# A nanobody against a DUF3768 domain protein

## The starting interface

The starting design is a 122-residue nanobody directed at a DUF3768 domain-containing protein from Hyphomicrobiales. All structures and binding effects here are computed, and none is measured.

Target sequence: MVEYPNKTAQARRRDLTPTERIKLLNDWLRMHGGGGRIAMTAGIAALEDELRNKVIAAVRGFDAFDDDNDPHGEHDCATIEVEDVSILFKIDYYDLTLSHHSPDHSDPDVTCRVLTLMLAEEY

Starting nanobody: EVQLQASGGGLVQAGGSLRLSCAASGSTFGRAIMAWYRQSPGKERELVAKSKSLGNIYADSVKGRFTISNDAAKNTVDLQMNSLKPEDTAVYYCNAEYFVKTRGYLTKGDVWGQGTQVTVSS

A model of the two together, with the target as the first chain:
């Protein structure tokens, strides 16, 4: 039996909008690694170890969402400049089989949430 | 909406130098990826230089003579063109690739500046 993290349970128990639930679930994955999968592109994997670790830390610690970069309030993607390297992180929502788009991005019971770290130029 | 303003073209004698500049205005999602292209009469538009995070790309015909530089904070890109040759004569275009964020989607667009003529006389 799999226990959900406190933020996942909290998202279900609150009277939150779907967008607020998505934001909480996305933040949990990005900041703590829970409730989904994390992938890195070839460009990130090829960085020197020290720089790659700084990139991972920068993504986990990112808090500079605003109306320009996150106009819908989901915290699902942003770019980060790390030592002049432009990084994109993006969360995608799949059904539980990873075959199709999730039917409901705000519902972790039907969604496989995948955070991908990539160079902005790879997208 | 992103707009590009290019400047710096003109007439120069072979061996001379010019500096092209391109400024992007408007809101972008993250840093735009800036490039210079050129088109000579009767030829297809070709990439001259592209600014990239892990190393700029140059056409073989301009390596060592041209330098692209990028100011991400200002969303500007310059092309320093040294040791100019008559075959560098072309209309030079700046290009910006940028992300467009909509609900649930992230896509790429691009925009072109108006060209600036560079003429290298022998």
């Amino acid at each position: 039996m799999v226990e959900y993290p406190n933020k996942t349970a909290q998202a279900r128990r609150r009277d939150l909008t779907p967008t607020e639930r998505i934001k909480l679930l996305n933040d949990w994955l990005r900041m703590h690694g829970g409730g989904g999968r994390i992938a890195m592109t070839a460009g990130i994997a090829a960085l020197e170890d020290e720089l790659r670790n700084k990139v991972i830390a920068a993504v986990r610690g990112f808090d500079a969402f605003d109306d320009d970069n996150d106009p819908h309030g989901e915290h699902d993607c942003a770019t980060i400049e790390v030592e002049d390297v432009s990084i994109l992180f993006k969360i995608d929502y799949y059904d539980l089989t990873l075959s199709h788009h999730s039917p409901d991005h705000s519902d972790p019971d039907v969604t496989c949430r995948v955070l991908t770290l990539m160079l902005a130029e790879e997208y | 909406e992103v707009q590009l303003q290019a400047s710096g073209g003109g007439l120069v004698q072979a061996g001379g130098s010019l500096r092209l500049s391109c400024a992007a205005s408007g809101s972008t999602f993250g840093r735009a990826i800036m490039a210079w292209y050129r088109q000579s009469p009767g030829k297809e538009r070709e990439l001259v230089a592209k600014s990239k995070s892990l190393g700029n790309i140059y056409a073989d015909s301009v390596k060592g003579r041209f330098t692209i530089s990028n100011d991400a904070a200002k969303n500007t890109v310059d092309l320093q063109m040294n040791s100019l040759k008559p075959e560098d004569t072309a209309v030079y275009y700046c290009n910006a690739e940028y992300f467009v964020k909509t609900r649930g989607y992230l896509t790429k667009g691009d925009v072109w500046g108006q060209g600036t003529q560079v003429t290298v006389s022998s």

Numbering is sequential along each chain, not by an antibody scheme, and residues are the nanobody's unless marked as the target's.

All three binding loops meet the target. CDR1 lies against target N69, C77 to T79 and E81, while CDR2 reaches target L47, V85, S86 and E121. CDR3 extends from the target loop at P71 and H72, across the strands, to the target's terminal Y123. Each step mutates the template, meaning the best design so far.

## CDR1 and CDR3 against the target's strands

Step 1, F29L, replaces a CDR1 ring resting on target N69, C77, A78 and T79. Set against the template, predicted affinity comes out behind. Leucine keeps only target N69, suggesting that it is too small to cover the patch.

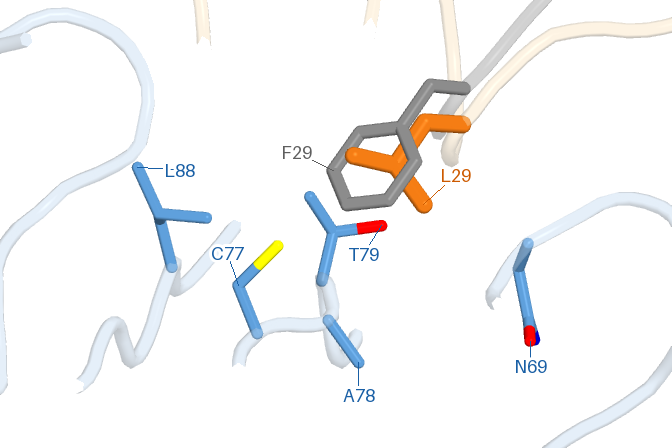
F29L beside target N69, C77, A78 and T79, with the old side chain gray, the new one orange and target residues blue. In every panel, a dashed line is a polar contact in that particular model; the text follows the consensus of the predictions, so the two can differ.

Step 2, L106R, changes a CDR3 leucine that sits against target L88, K90 and Y123 and hydrogen-bonds to that tyrosine through its own backbone. Binding is predicted to be strongly disfavoured. No reliable bound arrangement emerges, probably because a long, charged side chain fits this largely nonpolar site poorly.

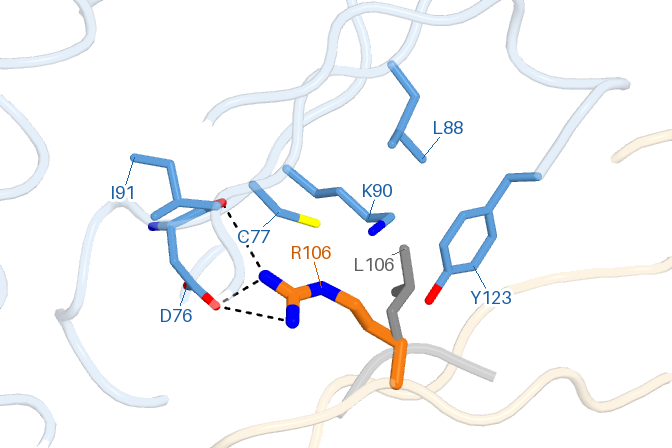
L106R with target L88, K90 and Y123.

Step 3, G30N, adds a side chain where CDR1 grazes target T79. It leaves predicted affinity about as it is, and glycine stays. Asparagine hydrogen-bonds to target T79, but F29 loses some packing and R31 its salt bridge, which may cancel the gain.

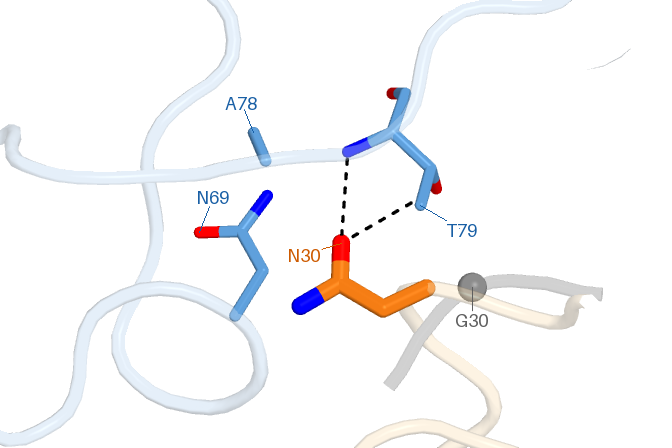
G30N with target N69, A78 and T79.

Step 4, F99W, enlarges a CDR3 ring lying against target T79, L88, A120 and Y123. Computed affinity falls behind the template's. Tryptophan retains only target A120 and Y123, and K108 loses its packing, so the larger ring appears to seat less well.

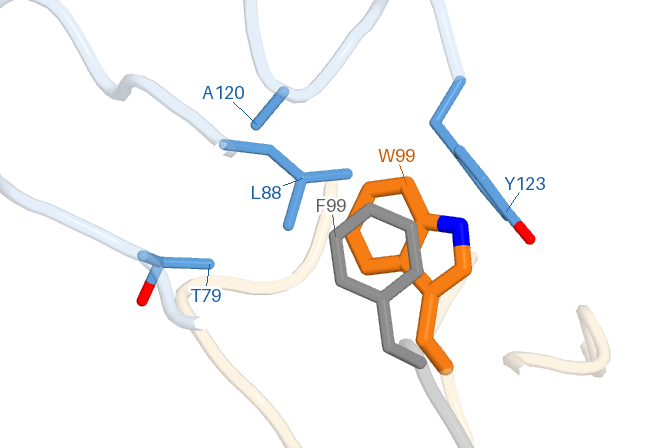
F99W with target T79, L88, A120 and Y123.

## The CDR3 turn and the end of CDR1

Step 5, Y105G, removes a CDR3 tyrosine with no stable target contact. The modelled interaction is favoured, and this variant becomes the template. Glycine only brushes target D76 and K90, while F99 loses target L88. These contacts do not explain the gain, though glycine may let the loop turn more easily.

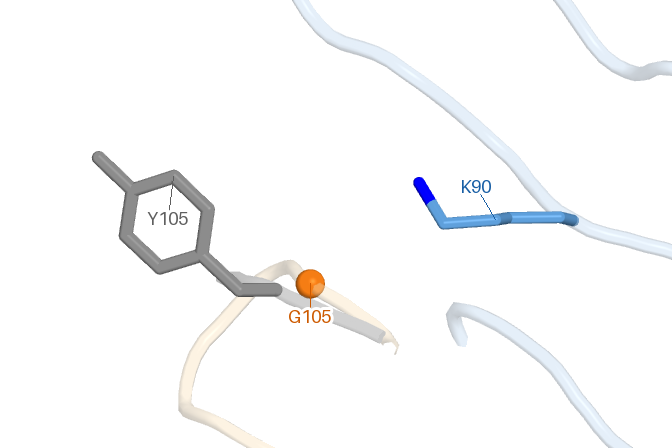
Y105G near target K90.

Step 6, G105Q, puts a side chain back on that glycine beside target D76 and K90. It weakens predicted affinity. Like tyrosine, glutamine finds no lasting partner, consistent with a position where backbone freedom matters more than a side chain.

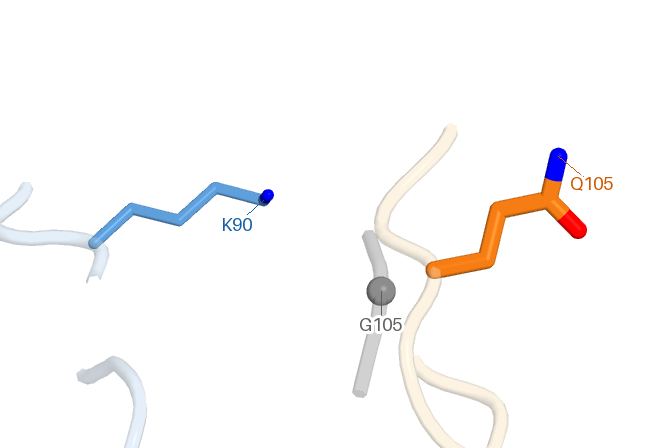
G105Q near target K90.

Step 7, R31K, exchanges the CDR1 arginine that forms a salt bridge with target E81. Predicted affinity comes out about even, and the template is unchanged. Lysine touches that glutamate without the bridge, suggesting that the ion pair contributes little.

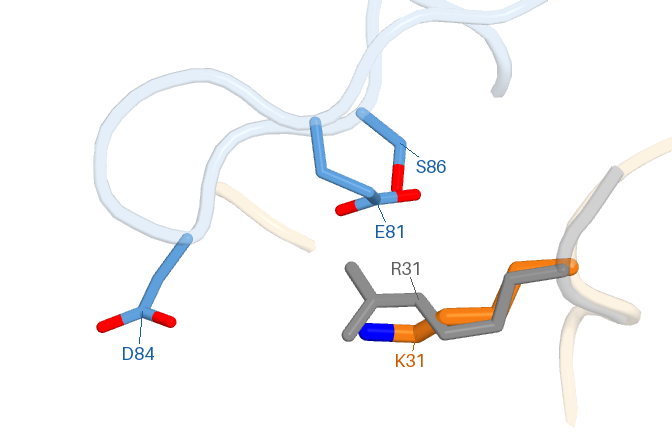
R31K with target E81, D84 and S86.

Step 8, G104D, alters a CDR3 glycine that skims target E74, D76, K90 and Y93. The interaction is expected to be disfavoured. Aspartate makes no stable contact, and R103 loses a salt bridge to target E74. Repulsion from the nearby acids or a changed loop shape could be responsible.

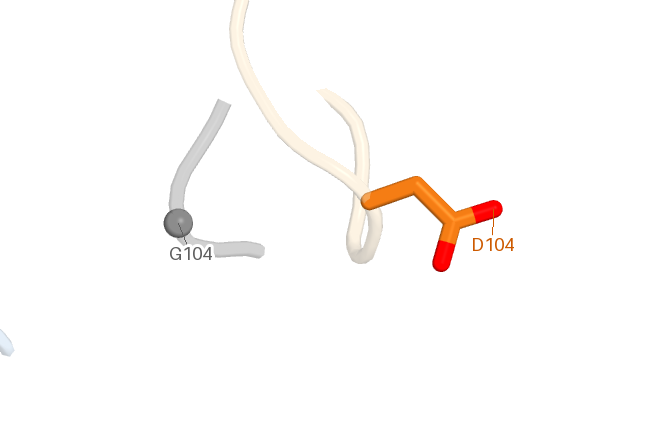
G104D, with the old binder laid onto the new pose and no target residue close enough to draw.

Step 9, I33L, changes a CDR1 residue resting on target E121. Modelled affinity is essentially unchanged, and isoleucine stays. Leucine makes the same contact, so the position of the branch seems unimportant here.

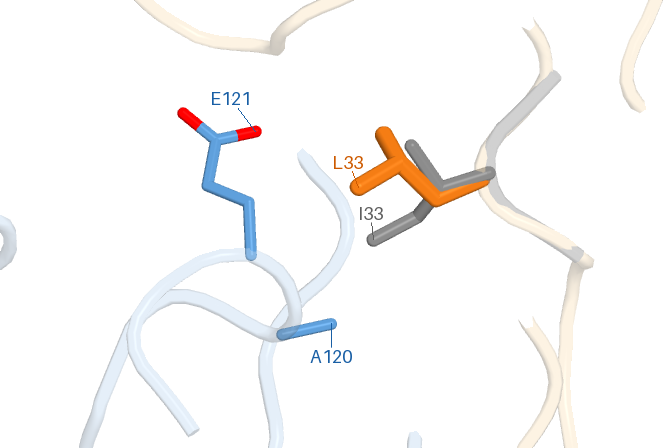
I33L with target A120 and E121.

## The margins of the interface

Step 10, N56S, shortens a CDR2 residue that has no consistent contact with the target. Predicted affinity comes out ahead, and the mutation joins Y105G in the template. Serine also lacks a partner, but T28 now meets target D68 and F29 reaches target L88. The benefit is presumably indirect, perhaps a small shift in how the nanobody sits.

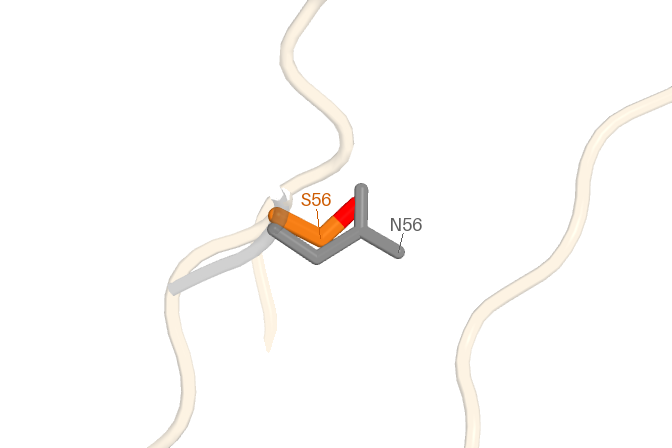
N56S, with no target residue close enough to draw.

Step 11, G109K, replaces a CDR3 glycine that likewise has no lasting target contact. Binding is computed to be disfavoured. Lysine finds no partner, the new T28 and F29 contacts disappear, and F99 loses target T79, although R31 and R103 gain hydrogen bonds. Glycine may support a loop shape that preserves packing elsewhere.

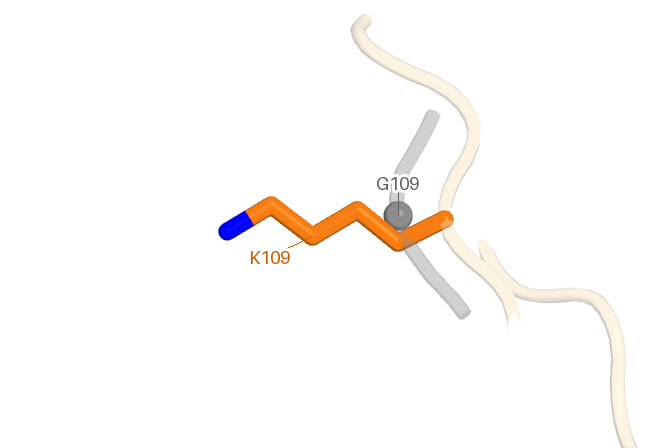
G109K, with no target residue close enough to draw.

Step 12, R31I, replaces the arginine that lies against target E81 and pairs with its charge. It improves predicted affinity and enters the template. Isoleucine only grazes target S86 and A120. However, the F29 backbone gains a hydrogen bond to target T79 and F99 regains target L88, while S53 loses its bond to target S86. Together with the neutral lysine result, this suggests that the charge is dispensable and that a shorter, nonpolar residue lets its neighbours settle better.

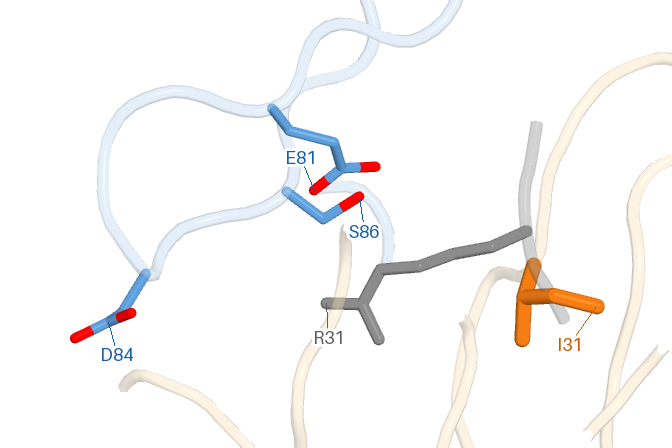
R31I with target E81, D84 and S86.

## CDR3 at the target's loop and C-terminus

Step 13, R103T, shortens an arginine that rests on target H72 and hydrogen-bonds to it through both backbone and side chain. Predicted affinity trails the template's. Only the backbone bond survives, so the arginine's reach probably matters.

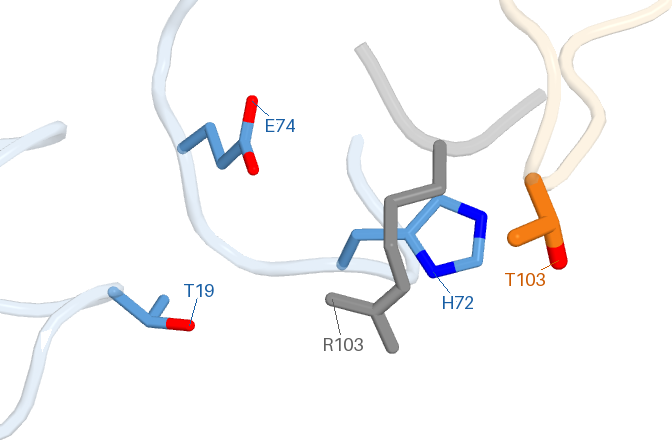
R103T with target T19, H72 and E74.

Step 14, L106D, puts an acid in place of the leucine against target L88, K90 and Y123. The modelled interaction is heavily disfavoured. As with arginine, the nanobody cannot be placed with confidence. Since both charges fare badly, the site likely needs a hydrophobic side chain.

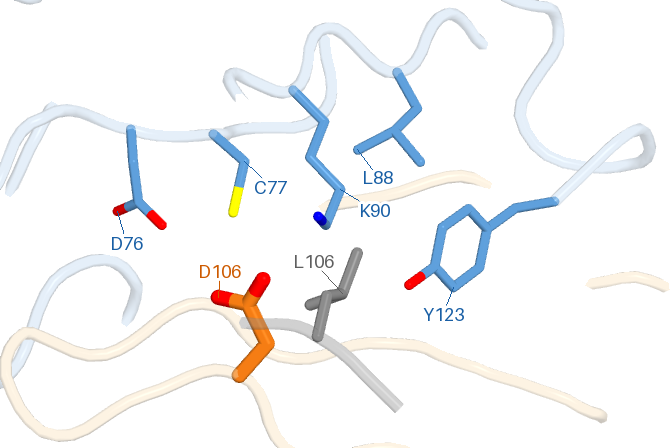
L106D laid onto the earlier design's pose, with target D76, L88, K90 and Y123.

Step 15, K108I, replaces a lysine that lies along target Y123 and hydrogen-bonds to its backbone. It greatly weakens predicted affinity. No dependable complex is obtained, so the cause is uncertain, but isoleucine's side chain cannot supply that hydrogen bond to the end of the target chain.

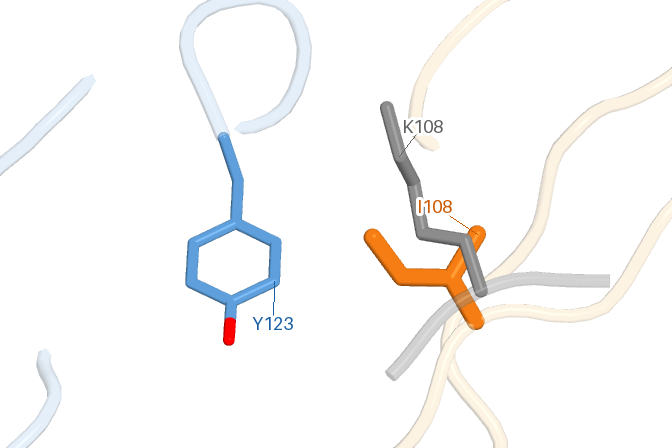
K108I laid onto the earlier design's pose, with target Y123.

## Around target T79 and A120

Step 16, G30Y, places a large ring at the CDR1 glycine that lightly touches target T79. Computed affinity comes out far behind. The variant has no reliable docked position. Because asparagine is tolerated on an earlier template, tyrosine's bulk is a likelier cause than the loss of glycine itself.

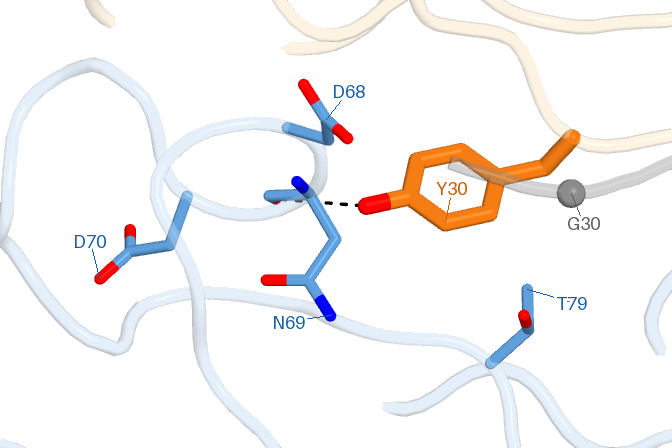
G30Y with target D68, N69, D70 and T79.

Step 17, F99Y, adds a hydroxyl to the ring against target T79, L88, A120 and Y123. Binding is predicted to be disfavoured. Tyrosine trades packing on target A120 for a hydrogen bond to its backbone. S53 and R103 gain polar contacts, but F29 loses its backbone bond to target T79. As with tryptophan, the site seems to suit the plain phenyl ring better.

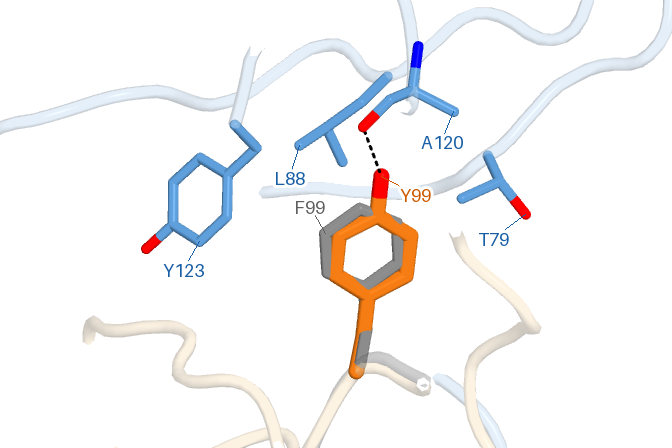
F99Y with target T79, L88, A120 and Y123.

Step 18, A32Y, enlarges a CDR1 alanine in slight contact with target A120 and E121. It sharply weakens modelled affinity. Tyrosine packs against both residues and S53 regains its bond to target S86, yet T28 loses target D68 and N69, and F29 loses target C77. The added bulk may lever the start of CDR1 away.

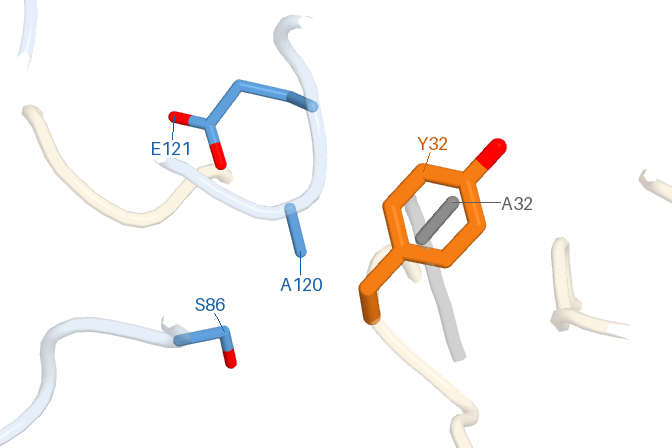
A32Y with target S86, A120 and E121.

## The resulting interface

The best design carries R31I, N56S and Y105G, and is predicted to bind far better than the starting nanobody.

Final sequence: EVQLQASGGGLVQAGGSLRLSCAASGSTFGIAIMAWYRQSPGKERELVAKSKSLGSIYADSVKGRFTISNDAAKNTVDLQMNSLKPEDTAVYYCNAEYFVKTRGGLTKGDVWGQGTQVTVSS

Its interface is modelled with confidence. None of the three new residues is a principal contact, so they probably act through loop shape and the seating of other residues.

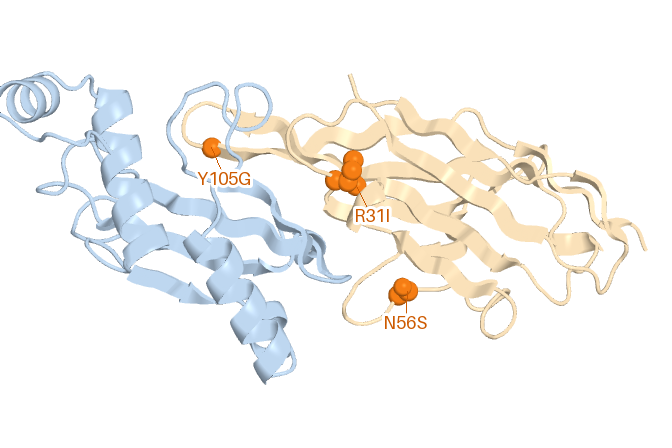
The whole final complex, with the target pale blue, the binder pale orange and the side chains that differ from the start as orange spheres.

## What the target wants

The predictions favour closely fitted hydrophobic residues over the target's strands: phenylalanine at 29 against target C77 to T79, phenylalanine at 99 among target T79, L88, A120 and Y123, and leucine at 106 against target L88, K90 and Y123. Around these, they favour long side chains that both pack and hydrogen-bond, namely R103 at target H72 and K108 at target Y123. K101 pairs with target D76, and K52 and S53 engage target E121, although no step mutates these positions.

Beside the main contacts, the predictions favour glycine at 104, 105 and 109, serine at 56 and isoleucine at 31, and accept isoleucine or leucine at 33. They weigh against shrinking F29, enlarging F99 or shortening R103, and most strongly against charge at 106, isoleucine at 108 and bulky rings at 30 or 32. An added contact is not expected to help when it displaces existing ones.